User: The target is a DUF695 domain-containing protein from Hymenobacter.

Target sequence: MKYICKLFLLLLLPLSSCFWGSEFEEKHITGKYYTSGYEHWQQPMSAVYLYFKETDDEVSEALIPEMLEAVGANERNIVLKGFGENHYYIARIVSDADRNTARKNILGPLDKSTFYQKLRQMNGDTALCFTHHYQML

Starting nanobody, numbered sequentially along the chain: QVKLEESGGGLVQAGRSLRLSCAASEHTSSLNAMGWFRQAPGKERESVAVIVVVSDYTSYADSVKGRFTISRDNAKKTLYLQMNSLKPEDTAVYYCAALTHPGRPILSWGQGTQVTVSS

The two are predicted to dock like this:
């Protein structure tokens, strides 16, 4: 059989206009904390938000209402940066908690100087830095 | 899914100004982010200007900083791009994009408007 028939089957699949070389992906951080956004070939993810999932198939609002520029984590905290100079957050990692408890354990938005001051006070000895970087759209 | 429709493109002489509009099917305050992208022939689509709605933070491509201004009018459900001091290298199809809320964000695109800058 000709490969034209296989090409027609691929072309007949309903693809949304948002599939211009990217796929929506979820990435686990720790516990119930996830990021999600659009994966791109050889480019940073875009439209990245932080989520807290109480169940595996839950659809919920982002844990903070900000699109993320950068994320880092260690065993105690997640650091988050929104776009702009003064959009920093520190999320203390909670275990066996609901989404409301997770949200209440997020400090921010902070300016840059306050963020690093608070991070030193809260983390002490841990080199916690932004390890993942994202683009806007 | 939000529907987006661009308008205001056309042929304009270098050094002149043009204002693009993007009509959205919902108020801009209900969106997470909006932006303008452009694609010139033979090039990849590139970001021109983006606004994050919650903070009104704006970001511009280096090539347009100081010349282009993104803005929004929530009551009119419209995103704007004011383009001043246009150059031939600004010639492209300009696209409006929006990131919807809540839950799983969905990136939506308009169909584009042609901007042609003659020297």
């Amino acid at each position: 059989m000709k490969y034209i028939c296989k090409l027609f089957l691929l072309l007949l699949l309903p693809l949304s206009s948002c599939f211009w070389g990217s796929e929506f992906e979820e990435k686990h951080i720790t516990g119930k904390y996830y990021t999600s956004g659009y994966e791109h070939w050889q480019q940073p993810m875009s439209a990245v938000y932080l989520y807290f999932k109480e169940t595996d198939d839950e659809v919920s609002e982002a844990l903070i209402p900000e699109m993320l520029e950068a994320v880092g984590a260690n065993e105690r905290n997640i650091v988050l940066k929104g776009f702009g100079e003064n959009h920093y957050y520190i999320a203390r990692i909670v275990s066996d908690a609901d989404r409301n408890t997770a949200r209440k354990n997020i400090l921010g938005p902070l300016d840059k100087s306050t963020f690093y001051q608070k991070l030193r006070q809260m983390n002490g000895d841990t080199a916690l830095c932004f390890t993942h970087h994202y683009q806007m759209l | 899914q939000v529907k987006l429709e661009e308008s205001g493109g056309g042929l304009v002489q270098a050094g002149r100004s043009l204002r693009l509009s993007c009509a959205a099917s919902e108020h801009t305050s209900s969106l997470n982010a909006m932006g303008w992208f452009r694609q010139a022939p033979g090039k990849e689509r590139e970001s021109v200007a983006v606004i994050v709605v919650v903070s009104d933070y704006t970001s511009y491509a280096d090539s347009v900083k100081g010349r282009f201004t993104i803005s929004r009018d929530n009551a009119k459900k419209t995103l704007y791009l004011q383009m001043n001091s246009l150059k031939p290298e600004d010639t492209a199809v300009y696209y409006c994009a929006a990131l919807t809320h809540p839950g799983r964000p969905i990136l939506s695109w308009g169909q584009g408007t042609q901007v042609t800058v003659s020297s």

Reply: All the structures and binding outcomes discussed here are computed predictions, with no measurement behind them.

User: What does I106T do in the nanobody's CDR3?

Reply: It ranks better than the start and becomes the working design. Ile106 only grazes the target's Tyr38, as does the smaller, more polar threonine, so the contacts don't explain the gain.

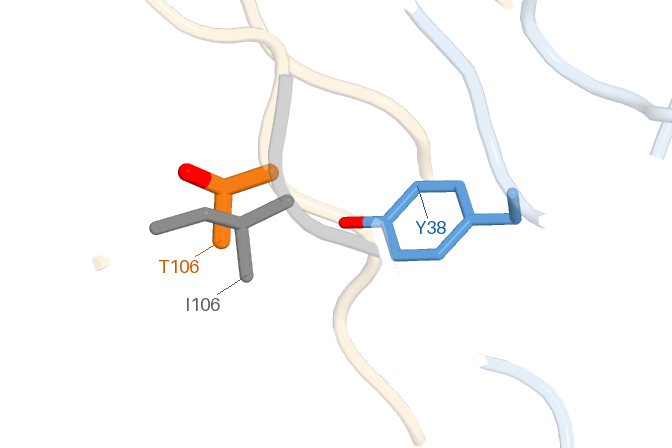
I106T near Tyr38, with the old side chain gray, the new one orange and target residues blue. Dashes in these pictures mark polar contacts in a single prediction; some don't hold up in repeat predictions, and the text doesn't count them.

User: What about V50Y/L99W?

Reply: The pair ranks worse and is dropped. Val50 in CDR2 lies against the target's Met136 and Leu137, and Leu99 in CDR3 against its Ala47, Tyr49 and Leu137. With aromatic rings at both positions, the model finds no reliable binding arrangement. Crowding is plausible, though neither edit can be singled out.

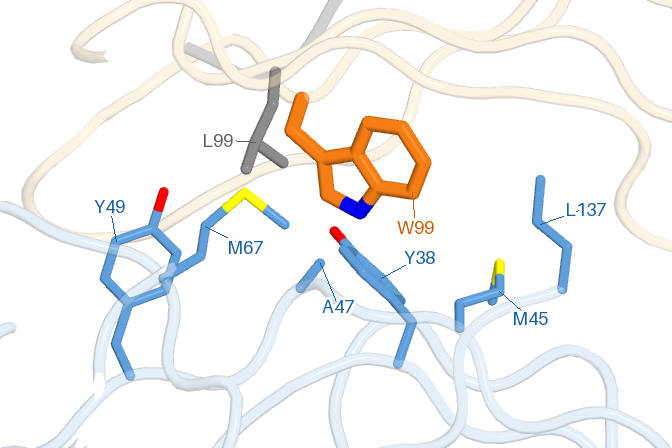
L99W with the target's Ala47, Tyr49 and Leu137.

User: How does S55K/R104F fare?

Reply: By the model, it is less likely to bind, so it is set aside. Ser55 in CDR2 brushes the target's Phe83 and His87, while Arg104 in CDR3 rests on its Phe24. The variant's placement is too uncertain to show what either the lysine or the phenylalanine does.

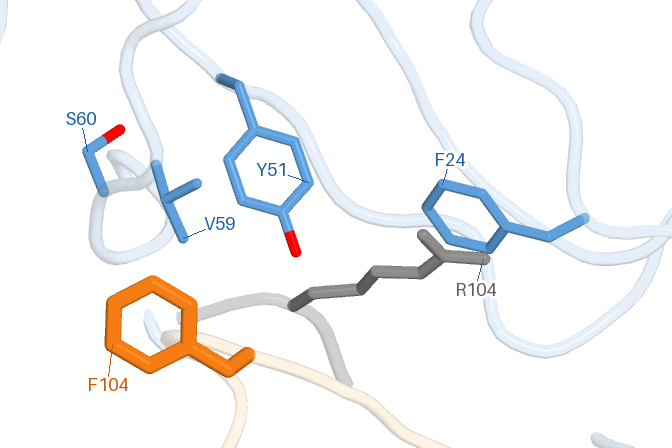
R104F with the target's Phe24, Tyr51 and Val59.

User: And G103R, in CDR3?

Reply: The ranking is about the same, so the working design keeps glycine. Gly103 makes a backbone hydrogen bond to the target's Tyr51, which arginine trades for contact with Val59. The binder's Val54 and Ser55 also settle against the target's Glu66 and His87. These gains may simply offset the lost bond.

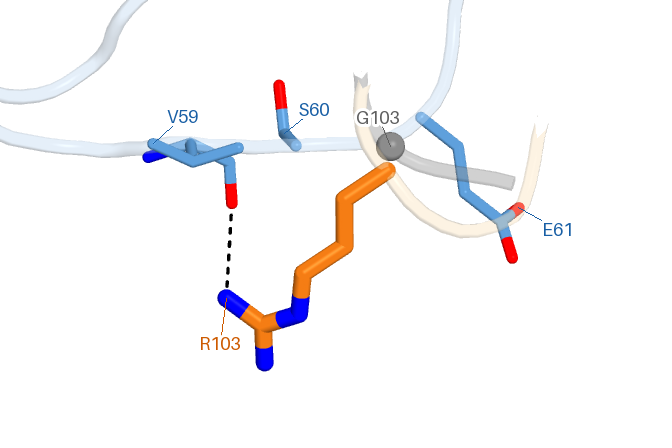
G103R with the target's Val59, Ser60 and Glu61.

User: What happens with S55H?

Reply: It ranks roughly level and is not adopted. Where serine only skims the target, histidine hydrogen-bonds to the backbone of Phe83 and leans on His87. There is evidently room for a ring here, but the added contact brings no predicted advantage.

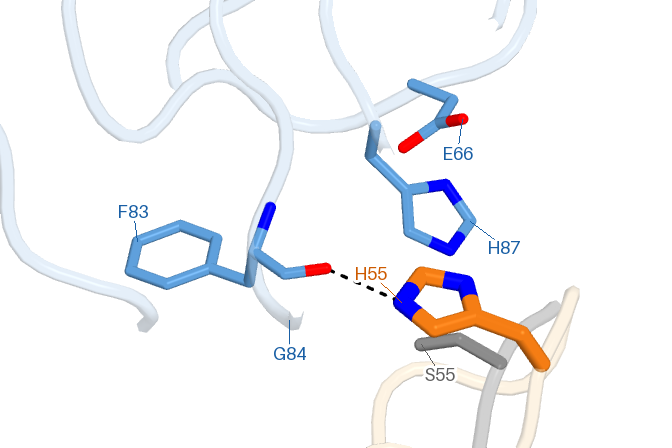
S55H with the target's Phe83, Gly84 and His87.

User: What does N32F do in CDR1?

Reply: This design ranks far worse and is discarded. Asn32 lies against the target's Tyr49 and hydrogen-bonds to it. With phenylalanine, no dependable model of the complex emerges. The ring cannot make that bond, and it may be too bulky for the space.

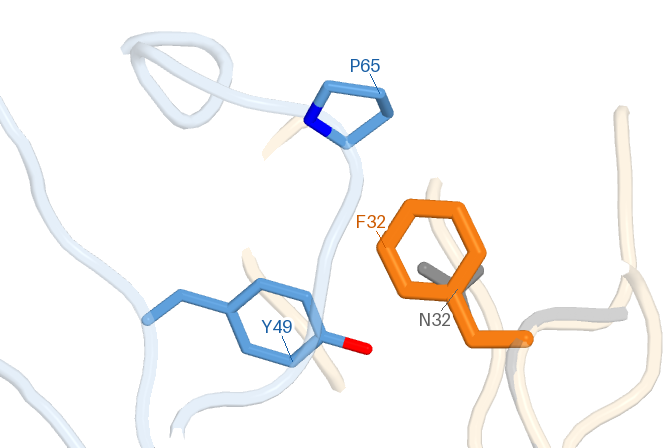
N32F laid onto the earlier design's pose, with the target's Tyr49 and Pro65.

User: How about V52N in CDR2?

Reply: The model rates it more likely to bind, and it joins I106T in the working design. Asparagine sits against the target's Met136 just as valine does, and the differences appear elsewhere. The binder's Phe37 and Leu107 reach the target's Trp20, and its Ser55 meets His87. Meanwhile, the binder's Asn32, Ser59 and Leu107 stop packing against Tyr49, Met136 and Tyr38, respectively. The benefit may come from this resettling, but no single contact accounts for it.

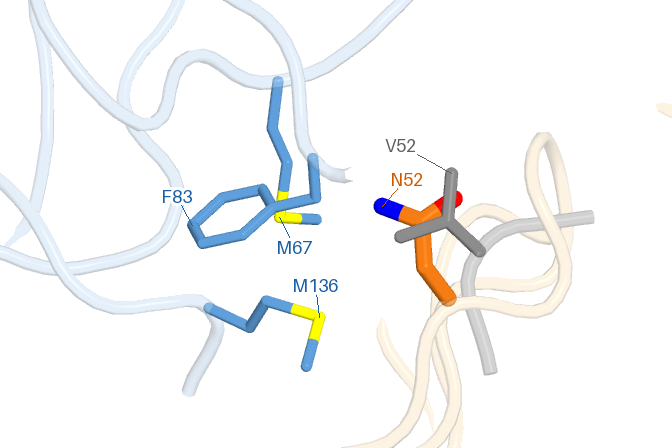
V52N with the target's Met67, Phe83 and Met136.

User: What is the effect of Y57S?

Reply: It ranks worse, so tyrosine stays. In CDR2, Tyr57 spreads across the target's Phe83, Gly84 and Met136, which serine hardly reaches. The binder's Asn32 regains its packing against the target's Tyr49, but that apparently cannot replace a broad ring covering a largely nonpolar patch.

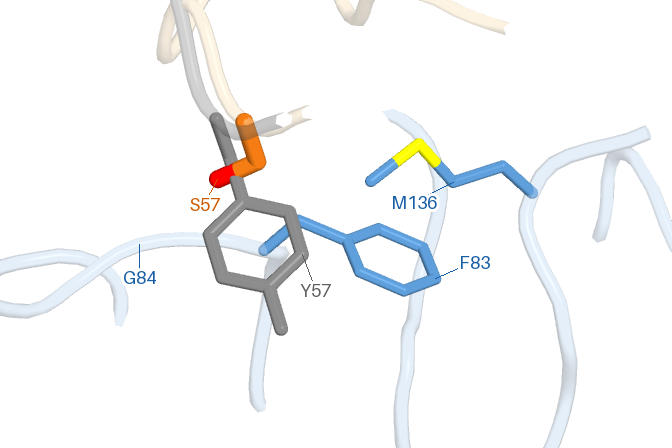
Y57S with the target's Phe83, Gly84 and Met136.

User: And N32M?

Reply: Predicted binding is less likely, and the edit is rejected. Methionine lies against the target's Tyr49 without asparagine's hydrogen bond, and the binder's Trp109 loses touch with the target's Trp20. As with phenylalanine, either the extra size or the missing bond could be responsible.

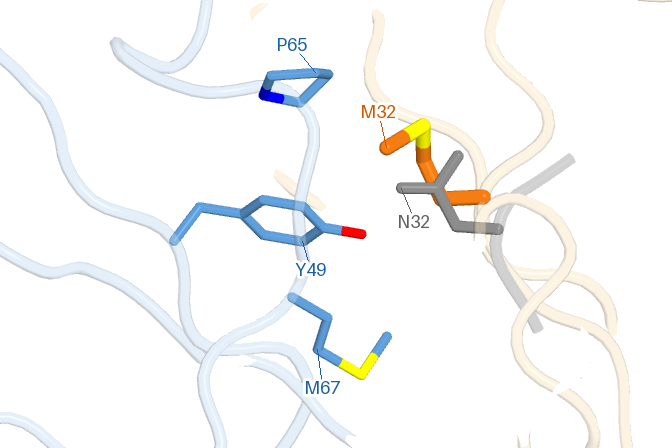
N32M with the target's Tyr49, Pro65 and Met67.

User: What about N32G?

Reply: There is little change in rank, and asparagine remains. Glycine gives up the hydrogen bond and scarcely contacts the target's Tyr49 and Met67. The binder's Phe37, Leu107 and Trp109 also leave the target's Trp20. Both the bond and those contacts therefore seem dispensable, which makes bulk the likelier problem with methionine and phenylalanine.

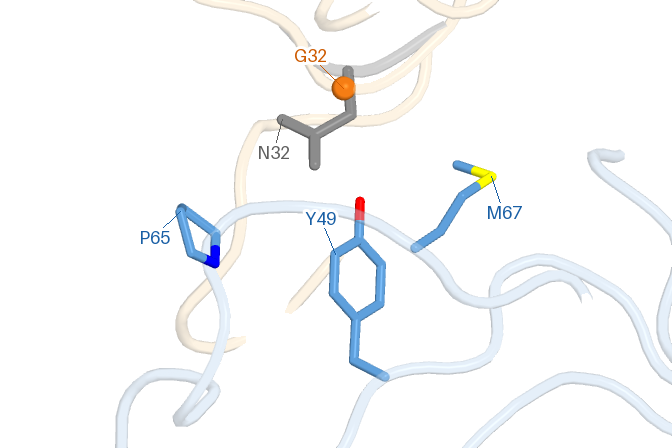
N32G with the target's Tyr49, Pro65 and Met67.

User: How does G35H, at the end of CDR1, turn out?

Reply: It ranks far worse and goes no further. Gly35 is just within reach of the target's Leu137. Histidine presses against that leucine, but the nanobody shifts: its Ala33 and Phe37 lose Leu137, and Phe37 also loses the target's Trp20. Glycine probably leaves space that the leucine needs to nestle among these residues.

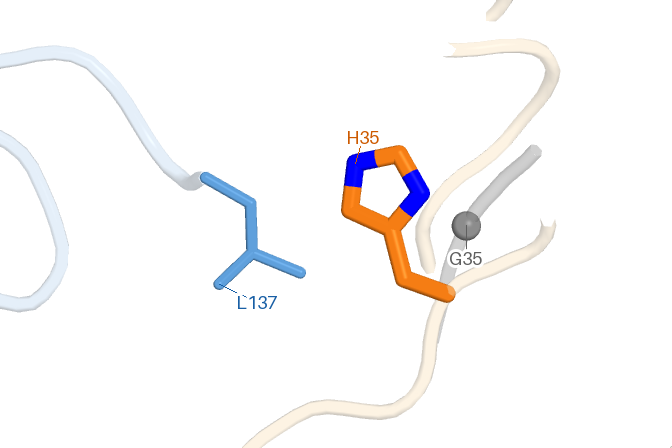
G35H with the target's Leu137.

User: What does V54T do in CDR2?

Reply: Threonine makes binding less likely in the model, so valine is retained. Val54 rests against the target's Glu66, whereas threonine keeps no consistent contact. The two have similar shapes, with a hydroxyl replacing a methyl, which suggests that nonpolar contact matters here even beside an acidic residue.

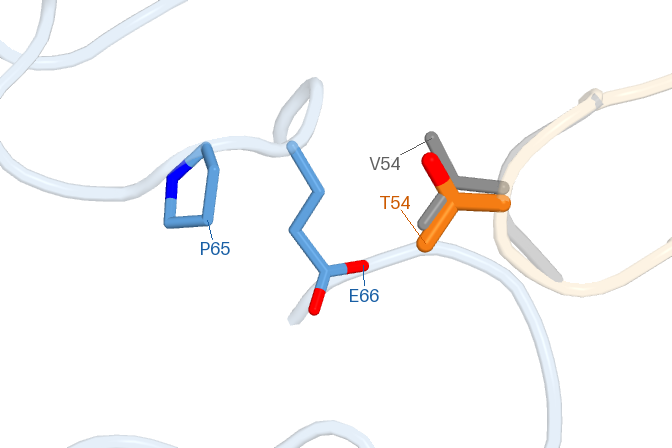
V54T with the target's Pro65 and Glu66.

User: What about V50I/H101V?

Reply: Together they rank better, and both enter the working design. Isoleucine keeps valine's contacts with the target's Met136 and Leu137 while adding a carbon. In CDR3, His101 has no lasting contact, but valine lies against the target's Tyr49. Both edits put aliphatic side chains on hydrophobic surfaces, a plausible benefit, though the credit cannot be divided between them.

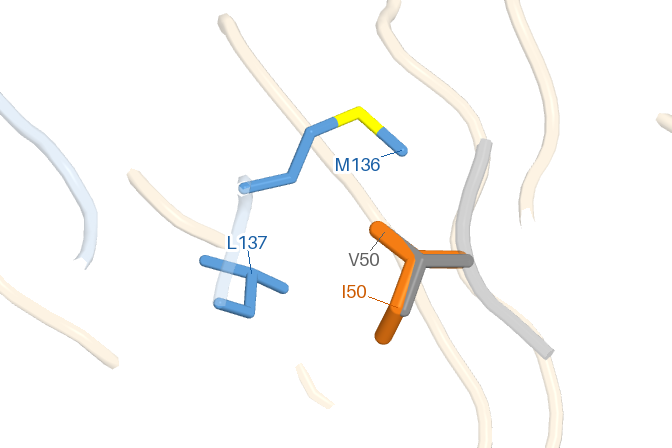
V50I with the target's Met136 and Leu137.

User: And V101F?

Reply: That design ranks worse, leaving valine in place. Both side chains contact the target's Tyr49, so the contacts alone don't explain the drop. Since histidine fails to hold steady contact here, a compact, branched group may fit more easily than a ring.

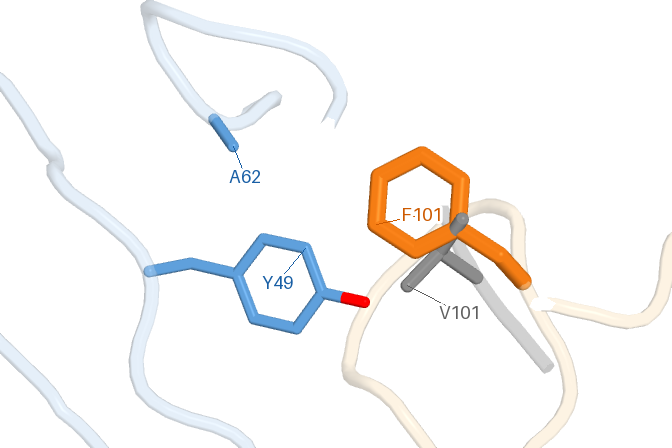
V101F with the target's Tyr49 and Ala62.

User: How does N32T/Y57P compare?

Reply: By the model, it is much less likely to bind, and neither edit is kept. In the working design, Asn32 now hydrogen-bonds to the backbone of the target's Pro65, while threonine bonds to Tyr49 instead. Proline keeps Tyr57's contacts with the target's Phe83 and Gly84 but loses Met136, and the binder's Leu99 comes away from Tyr49. Losing the aromatic ring is a likely contributor, given Y57S, and proline may also constrain the backbone. The threonine's share is unknown.

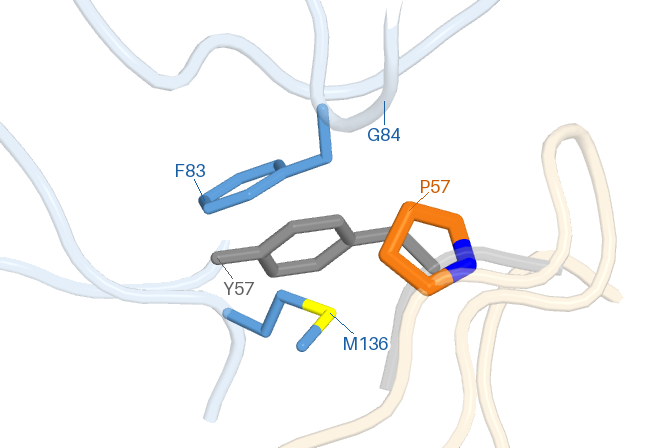
Y57P with the target's Phe83, Gly84 and Met136.

User: What happens with N52D/P105I?

Reply: The pair ranks far worse and is left out. Asn52 lies against the target's Met136, whereas aspartate hydrogen-bonds to the backbone of Met67 and sits close to Glu66, another negative charge. In CDR3, Pro105 rests on the target's Phe24 and Tyr49, with a backbone hydrogen bond to Tyr38. Isoleucine touches those residues and Tyr51 but loses the bond.

The nanobody also shifts. Its Val54, Ser59 and Val101 gain contacts, while Ala33 leaves the target's Leu137 and Ser55 loses its hold on Phe83 and His87. Charge repulsion and the loss of proline's rigidity could each contribute.

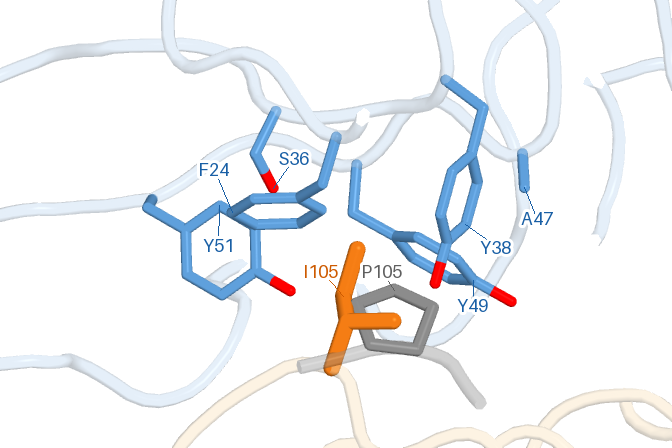
P105I with the target's Phe24, Tyr38, Tyr49 and Tyr51.

User: What about N52V/L107I?

Reply: Its ranking is far worse, so the working design stands. Valine at 52 keeps the target's Met136 and adds Phe83, and the binder's Ser59 regains Met136. In CDR3, however, Leu107 now lies against the target's Leu137, while isoleucine only brushes Tyr38. The binder's Ala33 also loses Leu137, and its Val54 loses Glu66. Undoing the helpful V52N and loosening the fit around Leu137 may both matter.

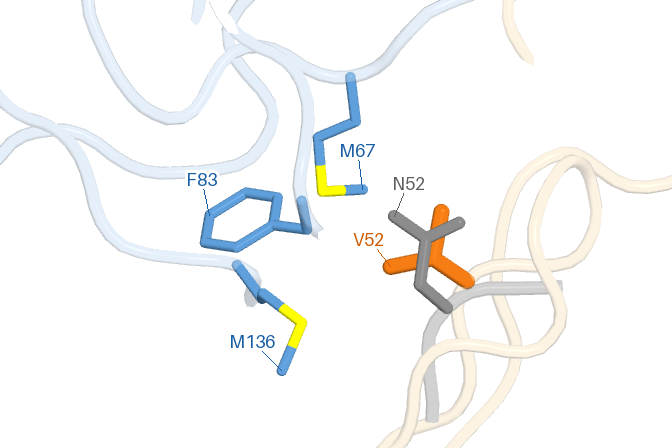
N52V with the target's Met67, Phe83 and Met136.

User: And L99N/V101R?

Reply: The model makes this design much less likely to bind, and it is dropped. Asparagine at 99 hydrogen-bonds to the backbone of the target's Met136 and still touches Leu137, but gives up leucine's contacts with Ala47 and Tyr49. Arginine at 101 loses valine's contact with Tyr49 and finds no stable replacement. The binder's Leu107 also slips off Leu137. Polar side chains appear to be poor substitutes for this hydrophobic packing, although the two edits cannot be separated.

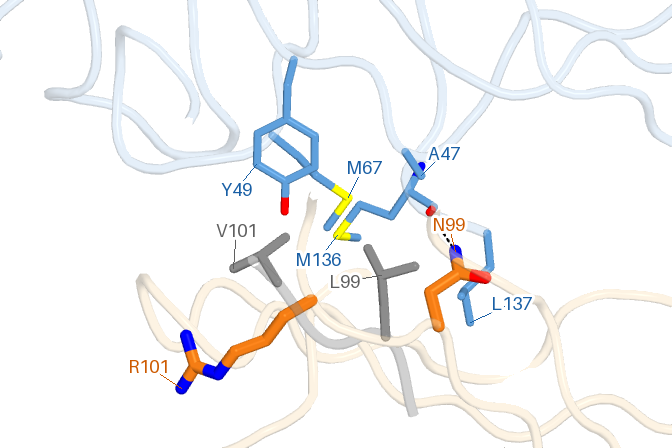
L99N/V101R with the target's Ala47, Tyr49, Met136 and Leu137.

User: Which design is best overall?

Reply: The one carrying V50I/V52N/H101V/I106T. It ranks far better than the start, and its interface is predicted with confidence.

Final sequence: QVKLEESGGGLVQAGRSLRLSCAASEHTSSLNAMGWFRQAPGKERESVAIINVVSDYTSYADSVKGRFTISRDNAKKTLYLQMNSLKPEDTAVYYCAALTVPGRPTLSWGQGTQVTVSS

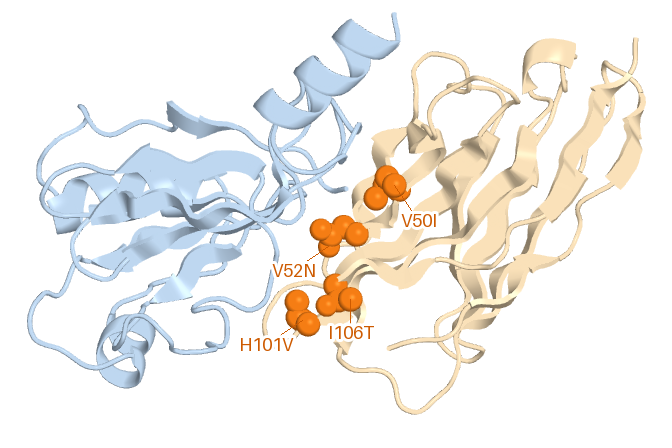
The final complex, with the target pale blue, the binder pale orange and side chains that differ from the start as orange spheres.

User: What does this target want from a binder?

Reply: The predictions favor a close, largely hydrophobic fit around the target's Met136 and Leu137. The binder's Ala33, Phe37, Ile50, Leu99 and Leu107 gather around Leu137, with Gly35 apparently leaving it room. Ile50, Asn52 and Tyr57 meet Met136. Position 57 does best with a broad ring that also covers the target's Phe83 and Gly84, position 52 with neutral asparagine, and position 54 with nonpolar valine against the target's Glu66.

The target's aromatic residues provide the other main surface. The best design sets aliphatic Leu99 and Val101 against Tyr49, and Arg104 and Pro105 against Phe24, with backbone hydrogen bonds from Gly103 to Tyr51 and from Pro105 to Tyr38. Threonine is preferred to isoleucine at binder position 106, for no clear reason, while positions 55 and 103 tolerate histidine and arginine without benefit.

The predictions argue against bulky side chains at binder positions 32, 35 and 101, and against shrinking Tyr57. With less certainty, because the edits come in pairs, they also disfavor large rings at 50 and 99, polar replacements at 99 and 101, replacing Pro105 or Leu107, and a negative charge at 52 near the target's Glu66.